Mutations in a helical minibinder designed against glutathione peroxidase

The surface of glutathione peroxidase covered by the binder consisted mostly of loops, with exposed aromatic and aliphatic side chains set among polar groups. All structures were computed, and every effect reported here reflects a prediction about the interface rather than a measurement.

Target sequence: MSSFYDLKPLDKTGQPYDFAQLKGKVVLIVNVASKCGFTPQYKGLEELYQKYRDRGLVIIGFPCNQFAKQEPGTDEEIASFCSLNYGVDFPIMKKIDVNGDNTDPVYKFLKSKKSGLLGFKGIKWNFEKFLVDKNGEVVGRFSSVKTPESLEPEIEKLL

Starting binder sequence: QSEEELEEDAEELLALLLAMQDEAEDEEELEEMMEEFAAMFENEEEMAEFIEKLEKLMESRGNNSSREQRALRQLRRAYRRFRRRRRRRRHHQ

Computed backbone of the complex, before any changes:
């Protein structure tokens, strides 16, 4: 009977990032990579964050190397890439697994609440998105091809 | 999941598979990407069900490009390789 707010993934420095601090926020969670054709989506994610951060949007990126090994770097290298190339200033967490036996508890929770394309729970590729409302309920899941900009109406409804 | 949602899912999945085709530099890299995609399934039956659903929805759409048809064939090849490797492992158990 875990809740979203009981989760404590590690940030890029290896310290717990306590999701209890996200109570009352709309949270967009994205598995990310630096060497992917979808990596330019960081630009749209940063634009959403800048537009809505003062209205209660939090975006959290989880680096993952499970899709064509497109996130090979250290946590420090990944964070520097995001900041230098896309100006990202929303949280980027420690690199994790999102599928398989070593799936991070955050993704075990998210996948248990929303199925992806064709009803399958596995994360299909880089830049899948989960949308969590102000009460910690997972209310949306969007495939890699859904741009950050296209999610704006869904985010607006929840703020 | 409604039939309309399944059709939208199939369109998005096909777009994803086409993006993977575009990202790969050669056929060998694409095969590796498809094998990694296949590895997300928990078992052979789940992957077979996924492919059958996609195939049925593509047939119902009717207007599938040659690239989309190739994507389905590539996924079927990945499935056959996945199934062969699973059979070899079962013989050790």
């Amino acid at each position: 009977m875990s809740s979203f707010y009981d989760l404590k993934p590690l940030d890029k420095t290896g310290q717990p990032y306590d999701f209890a601090q996200l109570k009352g926020k709309v949270v967009l969670i994205v598995n990310v990579a630096s060497k992917c054709g979808f990596t330019p989506q960081y630009k749209g994610l940063e634009e959403l964050y800048q537009k809505y951060r003062d209205r209660g949007l939090v975006i959290i990126g989880f680096p993952c190397n499970q899709f064509a090994k497109q996130e090979p770097g250290t946590d420090e290298e990944i964070a520097s890439f995001c900041s230098l190339n896309y100006g990202v200033d929303f949280p980027i967490m420690k690199k994790i697994d999102v599928n398989g036996d070593n799936t991070d508890p955050v993704y075990k929770f998210l996948k248990s609440k929303k199925s992806g394309l064709l009803g399958f729970k596995g994360i299909k590729w880089n830049f899948e998105k989960f949308l969590v409302d102000k009460n910690g309920e997972v209310v949306g899941r969007f495939s890699s091809v859904k741009t950050p900009e296209s999610l704006e109406p869904e985010i607006e409804k929840l703020l | 999941q409604s039939e309309e949602e399944l059709e939208e899912d199939a369109e998005e999945l096909l777009a994803l598979l086409l993006a993977m085709q575009d990202e790969a530099e050669d056929e060998e890299e694409l095969e590796e990407m498809m094998e990694e995609f296949a590895a997300m399934f928990e078992n052979e039956e789940e992957m077979a069900e996924f492919i059958e659903k996609l195939e049925k929805l593509m047939e119902s759409r009717g207007n599938n490009s040659s690239r989309e048809q190739r994507a389905l064939r590539q996924l079927r090849r990945a499935y056959r390789r996945f199934r062969r490797r699973r059979r070899r492992r079962r013989h050790h158990q």

In the 93-residue starting design, helix 1 ran from target L117 and L118 past F38 and W125 to the loop bearing C36. Helix 2 lay against target K124 and W125, and helix 3 met target L118 and F120. Each mutant was made from, and compared with, the best design up to that point, called the current lead. Residues belong to the binder unless assigned to the target.

1. D9E+L16K scored far below the starting design. Both sites were in helix 1, where D9 had hydrogen-bonded to the backbone of target L118 and L16 had rested against target F38 and W125. The mutant could not be placed reliably on the target, possibly because a charged lysine suited that aromatic patch poorly.

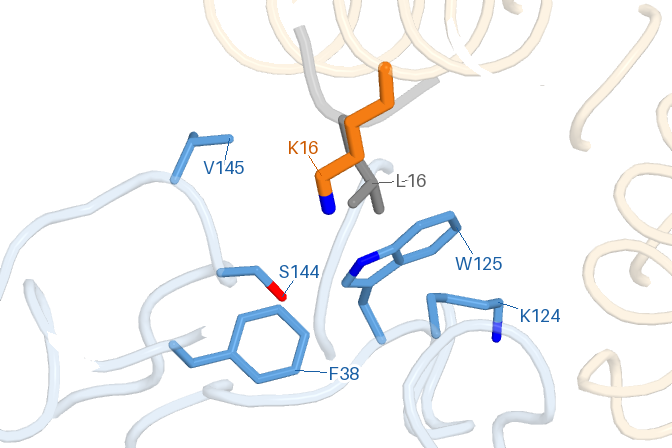
L16K near target F38, W125 and V145, with the old side chain in gray, the new one in orange and target residues in blue. These views use one predicted model apiece and draw its polar contacts as dashes; a bond that most other predictions lack is treated as absent in the text.

2. D9I+F50V was expected to be a much weaker binder than the starting design, and its position on the target was uncertain. An isoleucine side chain could not replace the hydrogen bond from D9, while valine offered less reach than F50, which had touched target L118 and F120 from helix 3. Either change could have been responsible.

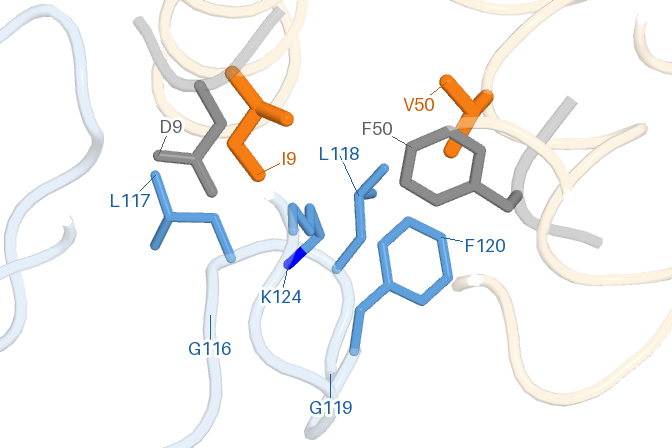
D9I and F50V beside target L117, L118 and F120.

3. D9E+M40Q scored above the starting design and became the current lead. E9 retained the hydrogen bond to target L118. In helix 2, M40 had leaned on target K124, whereas Q40 touched target F67 and hydrogen-bonded to target N99 and the Q66 backbone, suggesting that an amide suited this polar edge. The tolerance of D9E here also implicated L16K in the first mutant's decline.

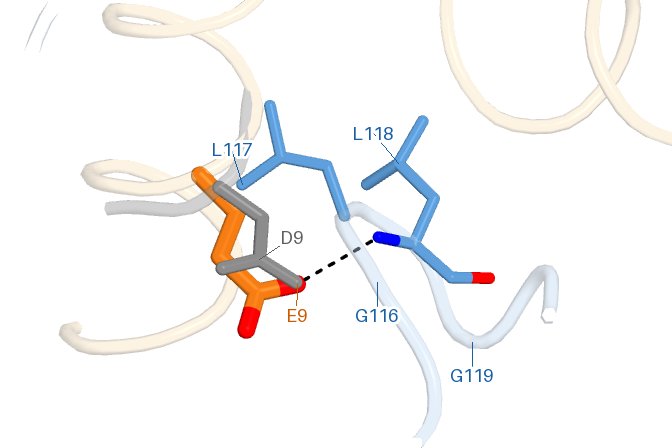
D9E beside target L117 and L118.

4. M20I+F50L was expected to be a stronger binder than the current lead, and replaced it. I20 stayed against target W125, and L50 kept target F120 but released L118. Nearby, E9 gained packing with target L118 and L13 with target L117, although the salt bridge from E12 to target K146 and two hydrogen bonds disappeared. The hydrophobic surfaces may have fitted more closely, but neither mutation could be credited alone.

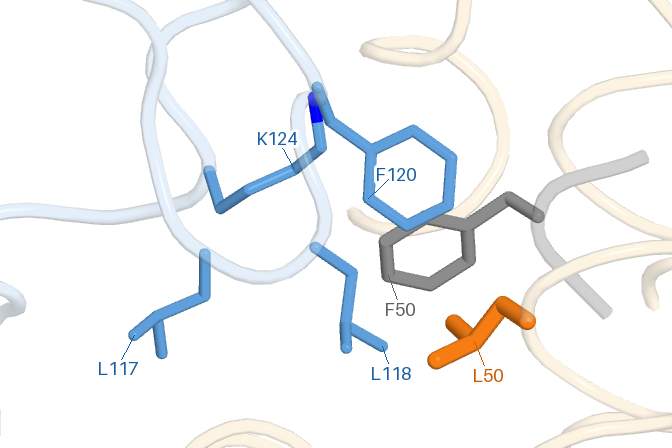
F50L near target L117, L118 and F120.

5. E9I+E12F fell far below the current lead, with no dependable binding arrangement. E9 had hydrogen-bonded to the target L118 backbone, and E12 to target S143 while lying along L117, V145 and K146. Nonpolar side chains could supply neither bond, which plausibly left helix 1 poorly anchored.

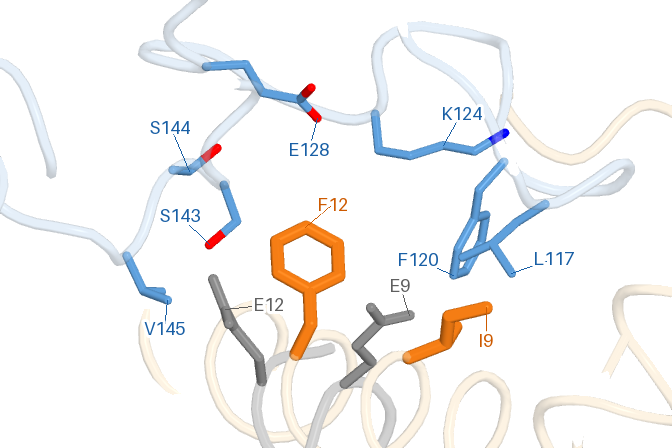
E9I and E12F near target L117, S143 and V145.

6. L13K+E36D was expected to be a far weaker binder. L13 had nestled among target L117, L118 and F120, whereas K13 only grazed L117, F120 and K124. In helix 2, D36 exchanged contacts with target Q66 and F67 for packing and a backbone hydrogen bond at target A68, keeping W125. Putting a charge into the hydrophobic cluster seemed the likelier cause.

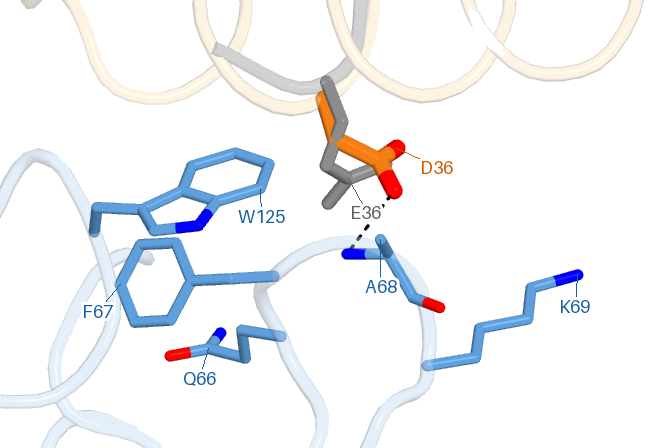
E36D beside target Q66, F67, A68 and W125.

7. M33V+F41W scored below the current lead. V33 in helix 2 still met target W125, and W41 in the following loop met target F120 and K124, as phenylalanine had. Only the distant contact between E23 and target C36 was lost, so the contacts offered little explanation.

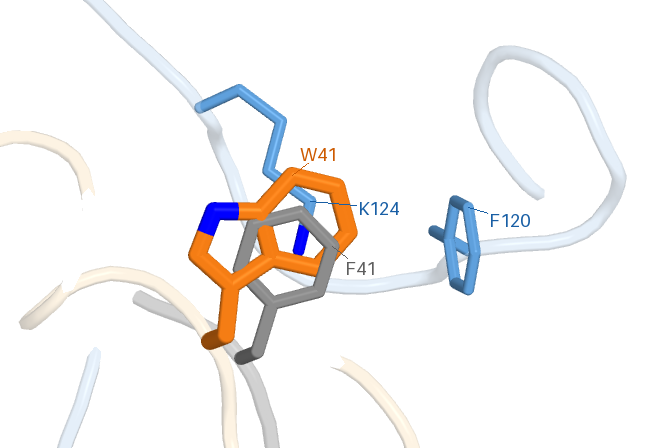
F41W beside target F120 and K124.

8. A weaker binder was also expected from F37Y+F41E. Y37 preserved the contacts of F37 with target K124 and W125. E41, however, gave up target F120 and K124 and sat near the like-charged target D101. Lost aromatic packing and repulsion probably outweighed the new contacts from E42 to target N99 and G100.

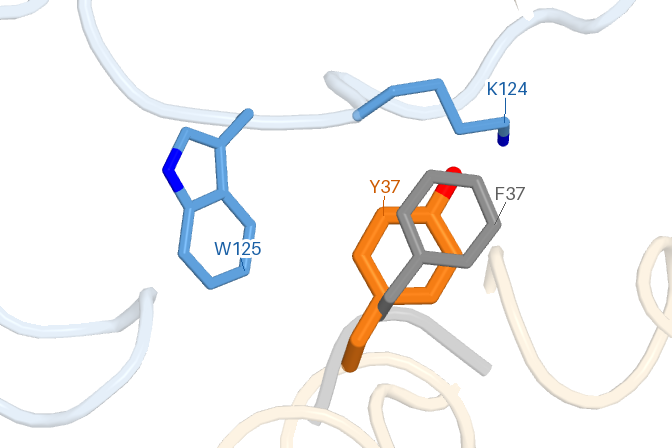
F37Y beside target K124 and W125.

9. E12R+I20V scored below the current lead. R12 retained only target L117, losing V145, K146 and the hydrogen bond to S143, while the smaller V20 still reached target W125. A positive charge near target K146 was a plausible liability, though the two mutations were not separated.

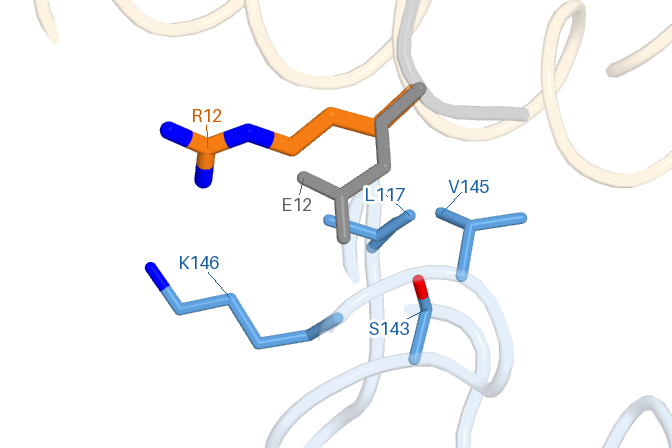
E12R near target L117, S143, V145 and K146.

10. E23Q+E52N scored about level with the current lead and was not adopted. In helix 1, Q23 kept the hydrogen bond to the target G37 backbone but lost the bond to target Q70 and the contact with C36. Position 52 in helix 3 had no persistent target contact before or after. The charge at position 23 thus appeared dispensable.

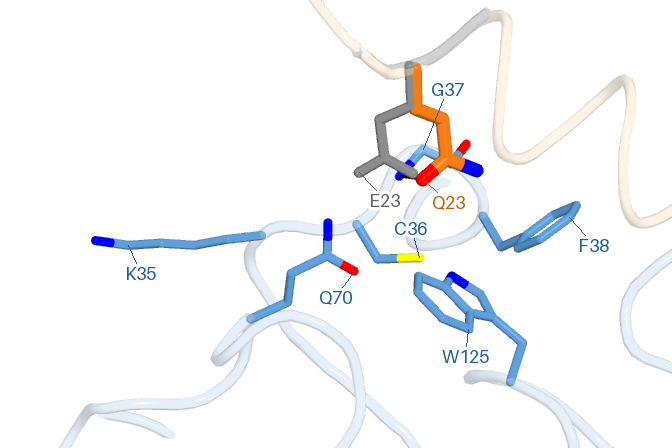
E23Q near target C36, G37 and Q70.

11. E9D+E36I was expected to be a stronger binder and became the current lead. Restoring D9 left the contacts at that position unchanged. E36 had touched target Q66, F67 and W125, whereas I36 lay against F67, A68 and W125, and M33 also reached target A68. Replacing a carboxylate with a hydrocarbon on this largely nonpolar patch was the more likely source of the gain.

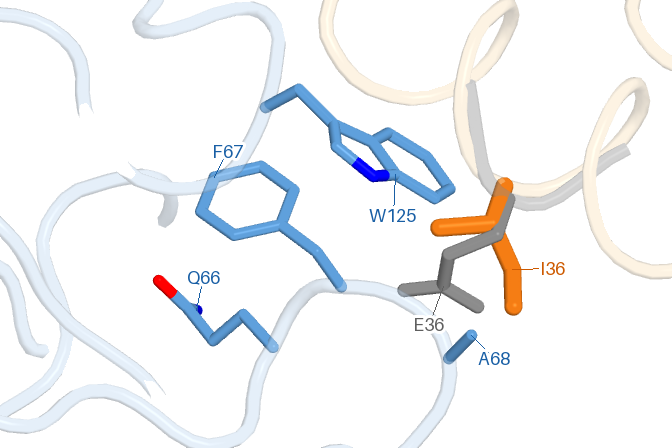
E36I beside target F67, A68 and W125.

12. E23Y+I36W scored below the current lead. Y23 traded hydrogen bonds with target G37 and Q70 for one with the target K35 backbone. W36 left target F67 and extended to Q66 and K69. L13, L16 and M33 each lost a hydrophobic contact, suggesting that one or both bulky rings had shifted the binder.

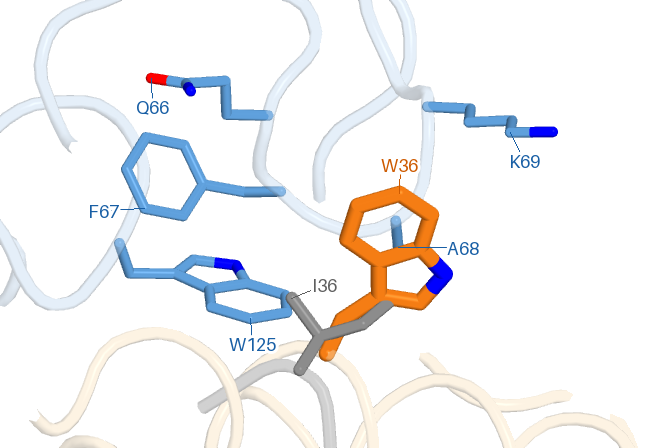
I36W near target Q66, F67, A68, K69 and W125.

13. E49Q+K53Y was expected to bind about as well as the current lead, which was retained. In helix 3, Q49 only brushed target F120, against which E49 had rested, and Y53 touched target L118 as lysine had. The added ring brought no evident benefit.

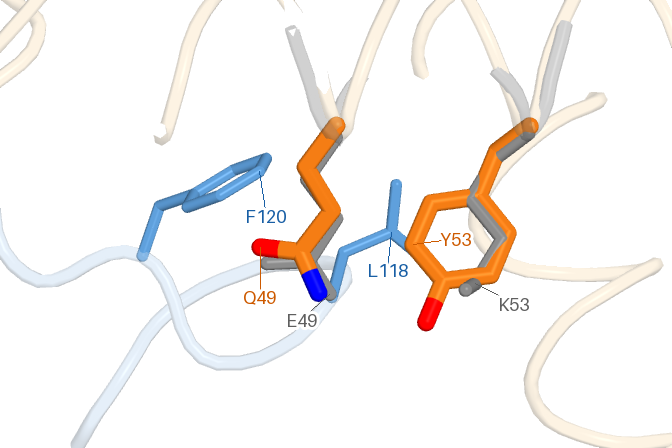
E49Q and K53Y beside target L118 and F120.

14. E23Q+K53Y likewise scored on a par with the current lead and was set aside. Q23 again held the target G37 backbone without Q70, and Y53 stayed against target L118. L16 lost contact with target W125 and E49 with target F120, at no apparent net cost.

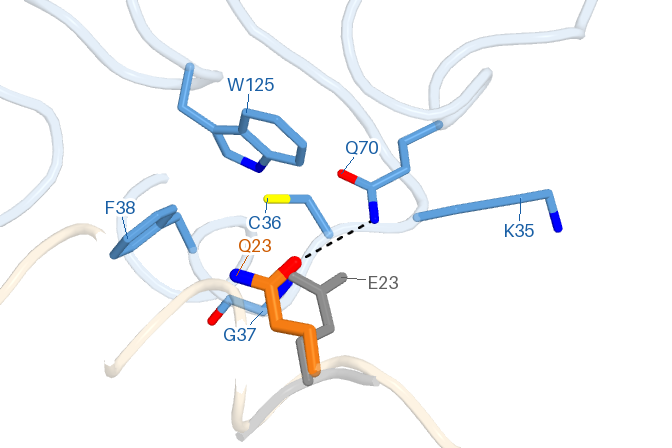
E23Q near target G37, F38, Q70 and W125.

15. E46R+L50P was expected to be a weaker binder. R46 largely withdrew from target F120, which E46 had contacted. P50 touched both target L118 and F120, but L6 lost the first and L13 lost both. Proline, which lacks a backbone NH, may have distorted helix 3 and loosened the neighbouring packing.

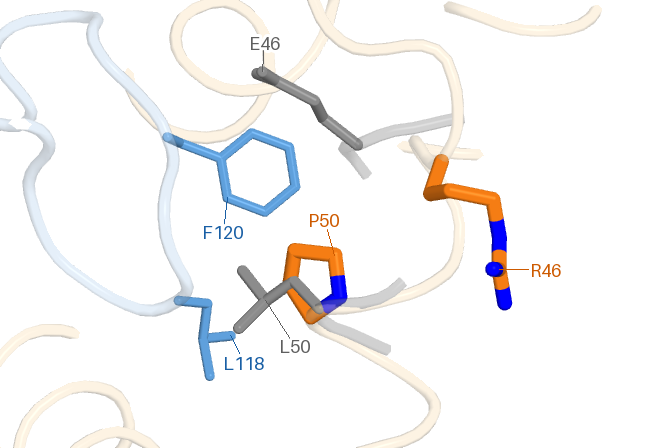
E46R and L50P beside target L118 and F120.

16. Q21I+I36V scored much the same as the current lead and was not kept. Neither residue at position 21 in helix 1 engaged the target consistently. V36 maintained contact with target F67, A68 and W125, although M33 lost target A68. A smaller branched side chain seemed sufficient here.

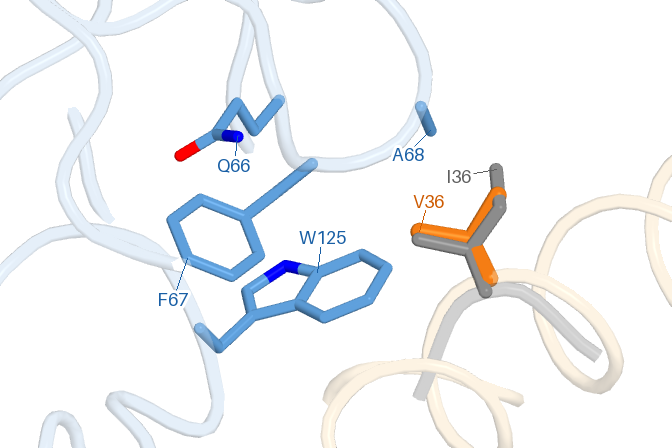
I36V beside target F67, A68 and W125.

17. L16V+E23D left the expected binding essentially unchanged, and the current lead stood. V16 lost target F38 and W125 but kept V145, which A15 now also touched. D23 lost target C36 yet preserved the hydrogen bonds to G37 and Q70. Shorter side chains of the same character appeared acceptable at both sites.

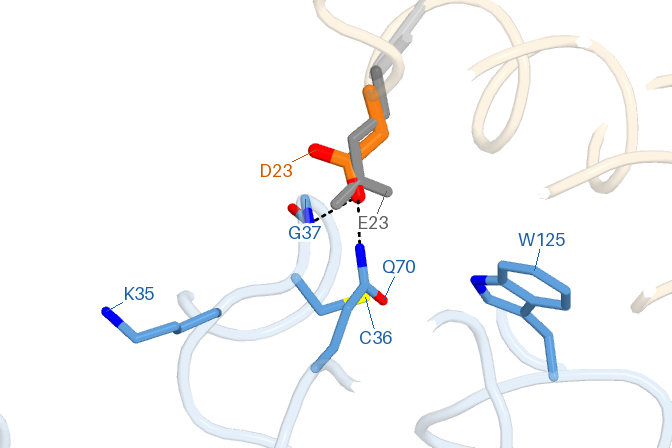
E23D near target C36, G37 and Q70.

The best design overall was mutant 11, which carried M20I+E36I+M40Q+F50L relative to the start, with position 9 returned to aspartate. It scored far above the starting design, and its interface was predicted with confidence.

Final binder sequence: QSEEELEEDAEELLALLLAIQDEAEDEEELEEMMEIFAAQFENEEEMAELIEKLEKLMESRGNNSSREQRALRQLRRAYRRFRRRRRRRRHHQ

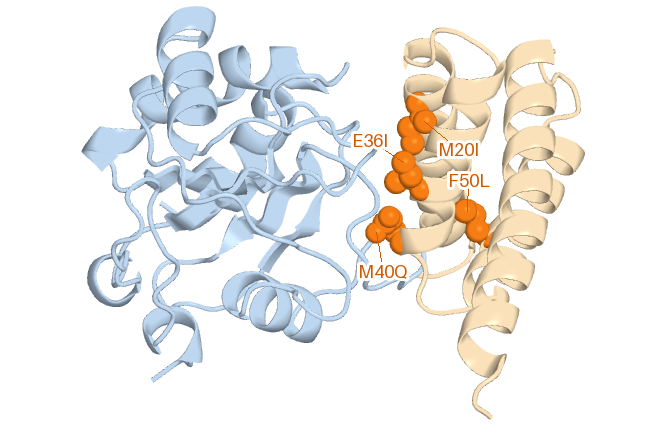
The whole final complex, with the target in pale blue, the binder in pale orange and side chains that differ from the start as orange spheres.

Taken together, the predictions favored nonpolar side chains over two patches of the target. L13, F41 and L50 covered the region of target L117, L118 and F120, while L16, I20, M33, I36 and F37 surrounded target W125. Moderately sized aliphatic residues suited positions 16, 20, 36 and 50, with valine tolerated at 16 and 36.

Around these patches, the predictions favored hydrogen-bonding groups: aspartate or glutamate at 9 for the target L118 backbone, glutamate at 12 for target S143, an acid or amide at 23 for the target G37 backbone, and glutamine at 40 for target N99. Positions 21, 49, 52 and 53 appeared permissive toward the substitutions tried.

Because mutations came in pairs, the features to avoid were inferred rather than isolated. The predictions disfavored charged residues at 13, 16 and 41, nonpolar residues at 9 and 12, arginine at 12, large rings at 23 and 36, and proline within helix 3.